Researcher: The target is phosducin-like protein 3 from Dictyostelium discoideum: MSENNTNNGLDEDFDDDDELAKIREQRMKQLKEESKLKQSFLSTHGELKEIDEQDFLKEVTGTDNVVVHFYHSDFQRCKILDKSLEILAKTHLGTKFLKVNAEKAQFFTGKLGIRILPTLVFFSNGIAVDRCVGFEEFGGIDSFKIEQLAIRISKAGVLDFKHTTGLKIISKQDVKNNKFKEDD

The starting design is a nanobody: EVQLVESGGGLVQAGGSLRLFCAASGFTVSSYPMAWLRQAPGKRREWVALIDTDGDTVYAKSVKDRFTISRDNAKNTVSLQMNSLKPEDTAIYFCAKLGKDFTLRADSWGQGTQVTVSS

Co-folded model of the target and the binder:
Amino acid sequence: MSENNTNNGLDEDFDDDDELAKIREQRMKQLKEESKLKQSFLSTHGELKEIDEQDFLKEVTGTDNVVVHFYHSDFQRCKILDKSLEILAKTHLGTKFLKVNAEKAQFFTGKLGIRILPTLVFFSNGIAVDRCVGFEEFGGIDSFKIEQLAIRISKAGVLDFKHTTGLKIISKQDVKNNKFKEDD
Amino acid sequence: EVQLVESGGGLVQAGGSLRLFCAASGFTVSSYPMAWLRQAPGKRREWVALIDTDGDTVYAKSVKDRFTISRDNAKNTVSLQMNSLKPEDTAIYFCAKLGKDFTLRADSWGQGTQVTVSS
Repeated sequence: MSENNTNNGLDEDFDDDDELAKIREQRMKQLKEESKLKQSFLSTHGELKEIDEQDFLKEVTGTDNVVVHFYHSDFQRCKILDKSLEILAKTHLGTKFLKVNAEKAQFFTGKLGIRILPTLVFFSNGIAVDRCVGFEEFGGIDSFKIEQLAIRISKAGVLDFKHTTGLKIISKQDVKNNKFKEDD
Repeated sequence: EVQLVESGGGLVQAGGSLRLFCAASGFTVSSYPMAWLRQAPGKRREWVALIDTDGDTVYAKSVKDRFTISRDNAKNTVSLQMNSLKPEDTAIYFCAKLGKDFTLRADSWGQGTQVTVSS
């Protein structure tokens, strides 16, 4: 509908040269956006960044793929999770990894209904789309494999496979095969 | 139709105060999280303050303790009291309606009101 963009019949067959020019313009725009995005990632991604609550909205809404670790400084499981998140941040450049002290971020901790720490909240384009509470999804054990965490983040839709660096932790095929989920 | 109209902007001296107003129509301001954002020339739009449906607030670090977000349910308005203004606060200020349920993205915003702080 919205037929300003369509003229049924004759105009559906746009001039071949005009259609090719549109395709080329779209490719050039995509290349420029890709280069700009990669350059932005170099300055804002690549580490597990600690934020305070006053920066939460800025950090979470500024990019497409965000993982936020709500933590408590005295909890060993939070420290264990941080080690894996630091590695994933370095290897999956297009995903932003943040951590925030839940005691100092009571507004968002409360509004997101976070009652168990550690909790990971996954944001896609500024929307909380999923969460991972504690270690239950990893069998409730401290020695879960980093691949399990990567798969979990990928299933939330926020793990970047496009701008990876170094040795690949998991692939999209590994997520489809669910291999690490059935590790015994 | 959801509409948000900001007003109250203007030119003010550093150290001064200004109060912004956001008139809402098409929805009840007390039913949604509401926020103020701002955009300085050549910069990205940034969050300034948020007020949730229960009245809880959060502020950007740069404005905490100087700015106060509030709402008037009888007038269906949201306001931003800005004290101790600095030249760095110069920007177009936008009022935004946020979604419920884990949504931190603005659903709607107005055209904005200009605040200029002179030194």

How does it sit?

Modeller: All structures and binding outcomes here are computed, not measured. Numbering runs sequentially along each chain. The binder's CDR2 aspartates D52, D54 and D56 form salt bridges with target K111. Its W47, L50, V58 and L104 cover a largely hydrophobic helical patch around target F56, L57, F107 and F108, and CDR3 also meets target G126 through A128.

Researcher: What does the first step, R105D in CDR3, do?

Modeller: It is predicted to weaken binding greatly. Arginine rests against target I127, whereas the aspartate variant has no reliable placement. The shorter side chain or the reversed charge could be responsible.

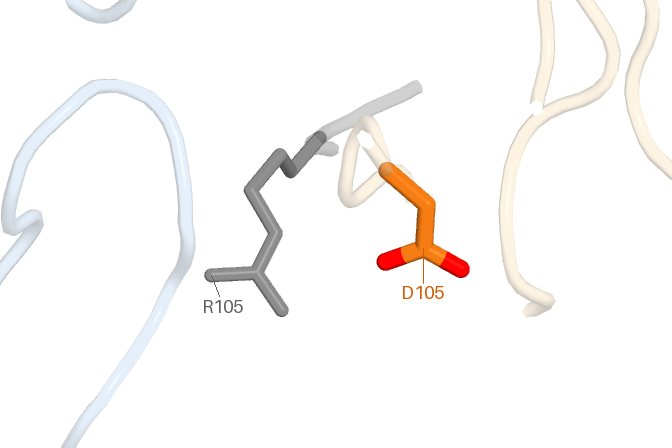
R105D, with the old binder overlaid on the new pose, the old side chain gray and the new orange; target residues, blue in close-ups, are too distant to appear. Throughout, dashed lines are the polar contacts of just the one model drawn; a bond that most other predictions lack is treated as absent in the text.

Researcher: And T103I, in the same loop?

Modeller: That gives a poorer predicted binder than the starting design. Threonine only grazes target G126 and I127, and with isoleucine the pose is uncertain. Such light contacts do not explain the loss.

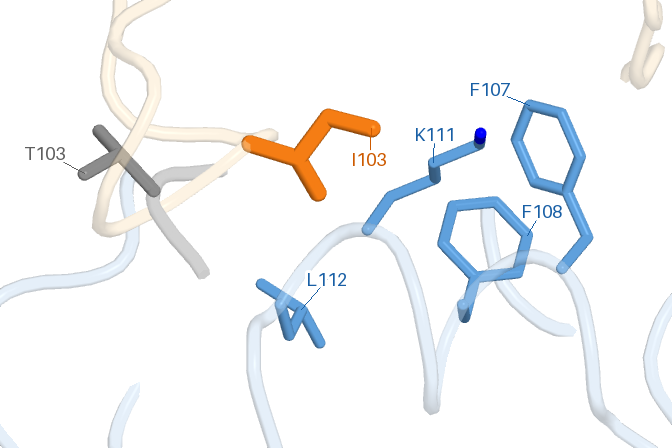
T103I, with the old binder overlaid on the new pose, near target F107, F108, K111 and L112.

Researcher: What about its neighbor, with L104N?

Modeller: This mutation is predicted to diminish binding sharply. Leucine nestles among target F56, L57, F108 and F123, while its backbone hydrogen-bonds to that of target G126. Asparagine yields no dependable pose, probably because a polar amide suits this oily surface poorly.

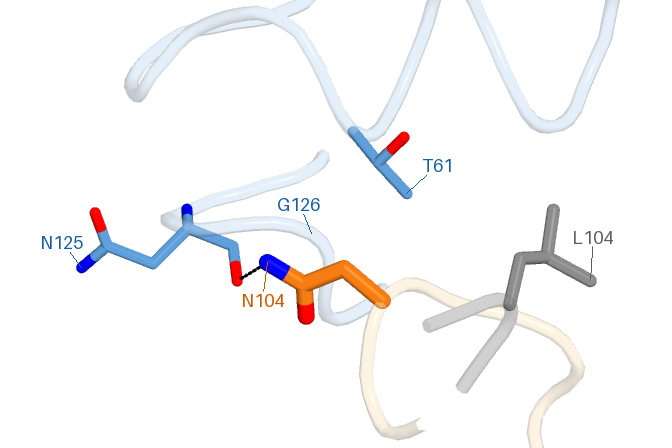
L104N, with the old binder overlaid on the new pose, near target T61, N125 and G126.

Researcher: How does F102V in CDR3 fare?

Modeller: It is a far poorer predicted binder. Phenylalanine lies against target A128 and R131, with a backbone hydrogen bond to A128. The valine variant cannot be placed with confidence; its short, branched side chain may lack the reach needed.

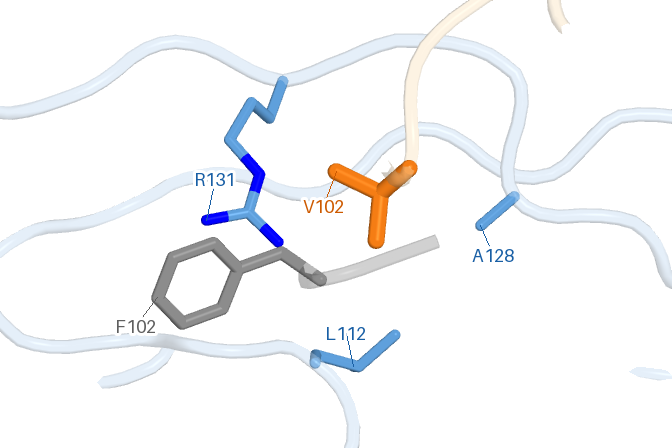
F102V, with the old binder overlaid on the new pose, near target L112, A128 and R131.

Researcher: Over in CDR2, what does D56Y do?

Modeller: It is predicted to weaken binding severely. Aspartate touches target F107 and pairs with the charge of target K111. Tyrosine cannot form that salt bridge, which may be why no convincing pose emerges.

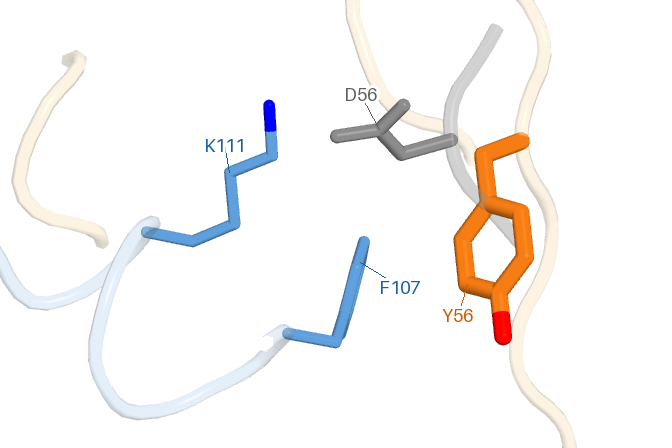
D56Y beside target F107 and K111.

Researcher: And F102W, back in CDR3?

Modeller: Tryptophan is predicted to diminish binding greatly, so the starting design remains the current lead. Phenylalanine's contacts with target A128 and R131 give way to an uncertain pose. Since valine also fares badly, fit seems to matter beyond hydrophobicity.

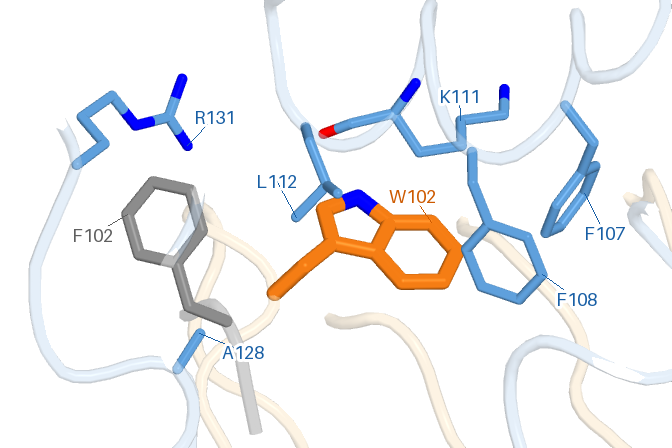
F102W with target F107, F108, K111, L112, A128 and R131.

Researcher: What happens with G99P in that loop?

Modeller: It is predicted to strengthen binding and becomes the current lead. Neither residue keeps steady contact with the target, though binder framework R44 gains a hydrogen bond to the backbone of target G62. Proline restricts backbone motion, so it may steady CDR3 in a useful shape.

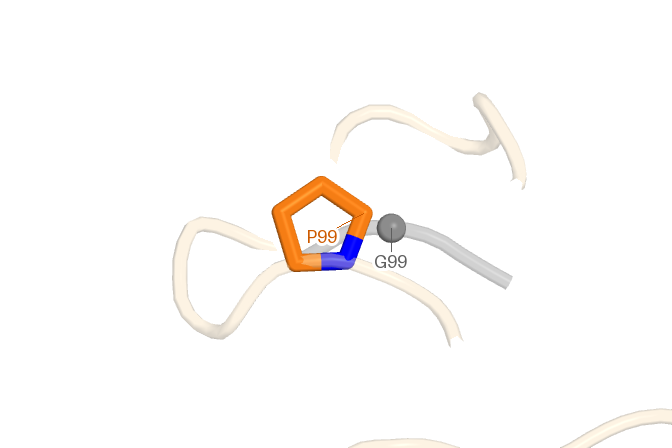
G99P, with no target residue near enough to draw.

Researcher: On that background, what about D56L in CDR2?

Modeller: The result is a much poorer predicted binder. Leucine still touches target F107 but gives up the salt bridge to K111. Binder K61 also loses its bridge to target D52, and binder L104 leaves target F56. Binder R44 trades target G62 for D64 and N125. Together with tyrosine, this suggests position 56 needs its negative charge.

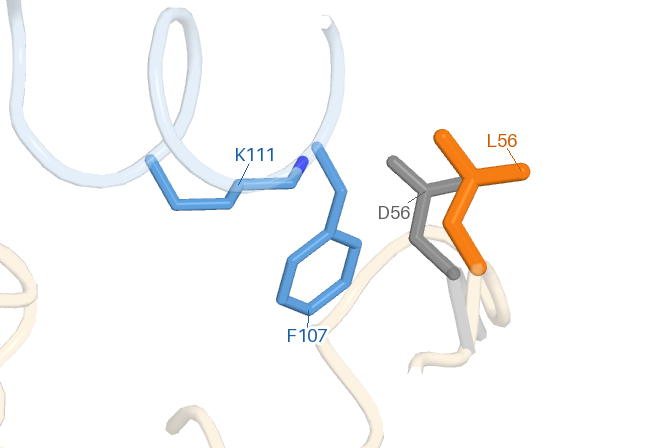
D56L beside target F107 and K111.

Researcher: How about D101G in CDR3?

Modeller: This step is predicted to boost binding, and it joins G99P in the current lead. Position 101 has no persistent target contact before or after, while binder K61 now packs against target D52. The contacts explain little; removing a charge or allowing a different turn may help.

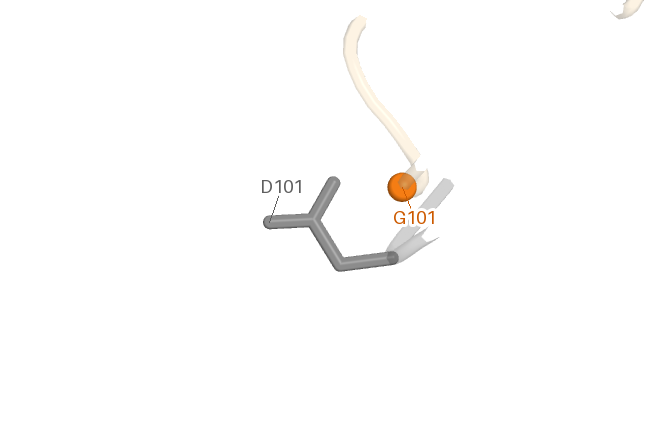
D101G, with no target residue near enough to draw.

Researcher: What does L104G do in the same loop?

Modeller: It is predicted to weaken binding drastically. In the current lead, leucine contacts target F56, L57, T61, F108 and G126. Glycine merely brushes the site and loses the backbone hydrogen bond to target G126. New contacts elsewhere apparently cannot make up for the missing side chain.

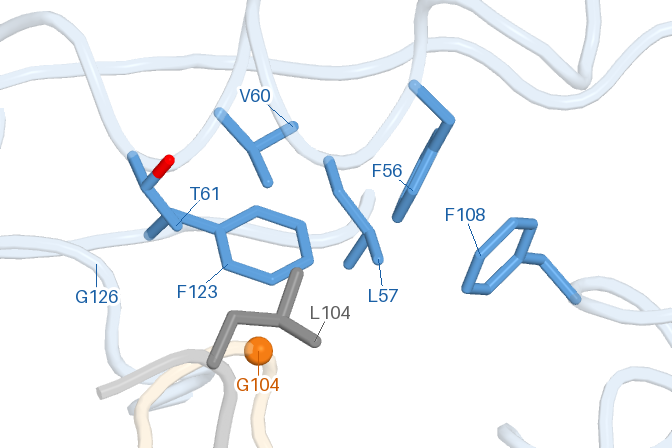
L104G among target F56, L57, T61, F108, F123 and G126.

Researcher: And L104A?

Modeller: That is also a far poorer predicted binder. Alanine keeps the backbone bond to target G126 and touches F123, but misses F56, L57, T61 and F108. Binder W47 also loses its hydrogen bond to target T61. Asparagine, glycine and alanine together suggest that position 104 needs hydrophobic bulk.

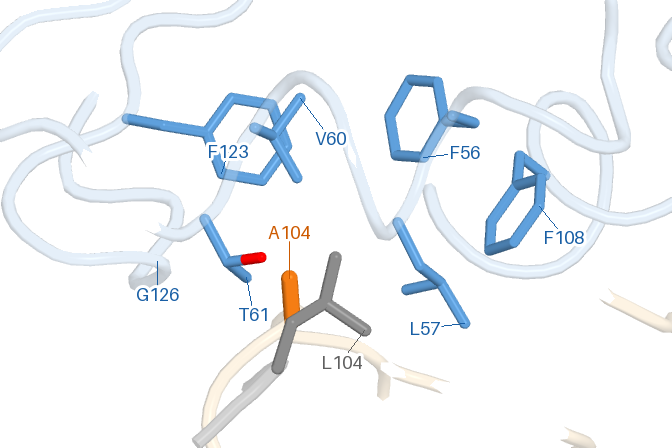
L104A among target F56, L57, T61, F108, F123 and G126.

Researcher: What about F102L in CDR3?

Modeller: Predicted binding is essentially unchanged, and the current lead keeps phenylalanine. By now binder F102 has different partners: target F107, F108 and K111. Leucine retains the latter two, while binder D52 picks up target F107. Leucine may fit where valine and tryptophan do not, but those mutations belong to an earlier background, so the comparison is loose.

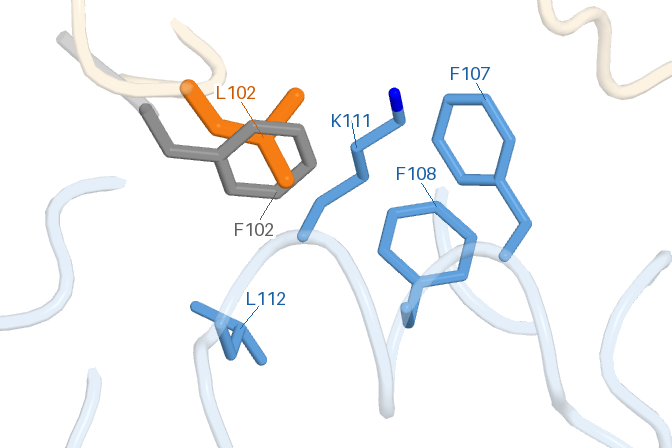
F102L near target F107, F108, K111 and L112.

Researcher: And D52Q in the binder's CDR2?

Modeller: It is predicted to diminish binding steeply. Aspartate sits against target K111 in a salt bridge, whereas glutamine leaves the pose unresolved. A polar but neutral side chain seems insufficient beside this lysine.

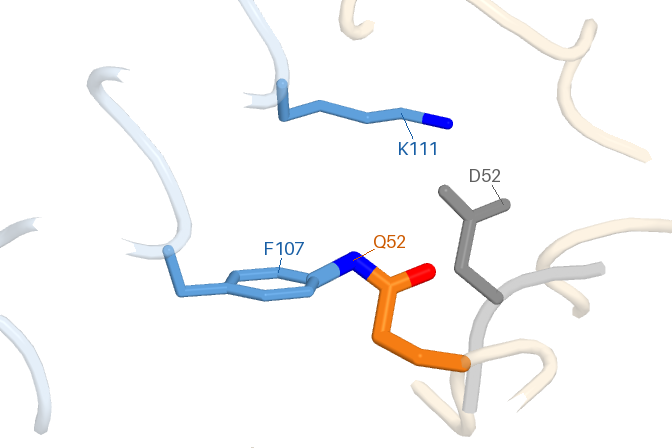
Binder D52Q beside target F107 and K111.

Researcher: What does V58W do in that loop?

Modeller: It makes a better predicted binder and is kept. Valine touches target F107 and F108. Tryptophan holds both, extends to target Q54 and L57, and hydrogen-bonds to the backbone of target E53. Its broad ring and NH donor plausibly outweigh the packing lost elsewhere, including binder L50 on target L57 and binder L104 on target F108.

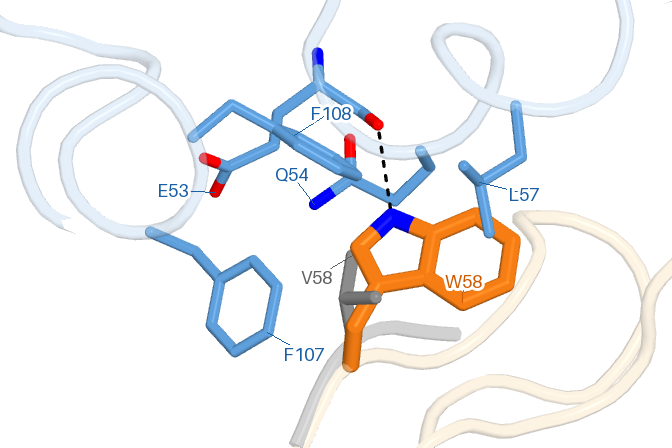
V58W with target E53, Q54, L57, F107 and F108.

Researcher: Which design is best overall?

Modeller: The one carrying G99P, D101G and V58W is a far better predicted binder than the start, with moderate confidence in its interface: EVQLVESGGGLVQAGGSLRLFCAASGFTVSSYPMAWLRQAPGKRREWVALIDTDGDTWYAKSVKDRFTISRDNAKNTVSLQMNSLKPEDTAIYFCAKLPKGFTLRADSWGQGTQVTVSS

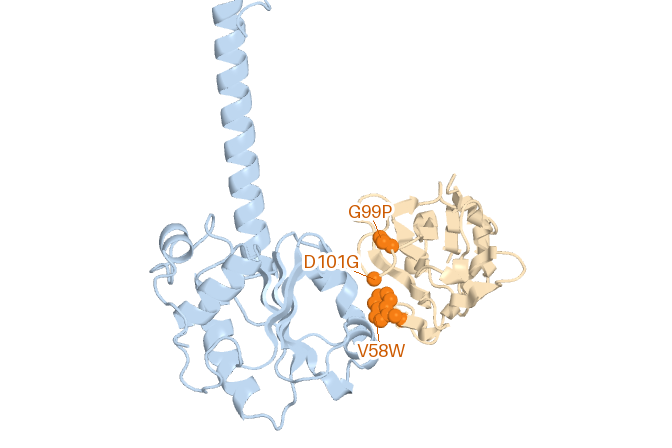
The final complex, with the target pale blue, the binder pale orange and the side chains from V58W, G99P and D101G as orange spheres.

Researcher: So what does this target want from a binder?

Modeller: The predictions favor negative charge around target K111, from binder D52, D54 and D56, although no mutation probes D54. On the hydrophobic patch, they favor leucine at binder position 104, with its backbone bonded to target G126, and tryptophan at binder 58, reaching across target L57, F107 and F108. Within CDR3, they favor phenylalanine or leucine at 102, threonine at 103 and arginine at 105, with P99 and G101 perhaps helping through loop shape. They argue against neutralizing binder D52 or D56, making L104 small or polar, and reversing the charge of R105. At least in the starting loop, they also disfavor isoleucine at 103 and valine or tryptophan at 102.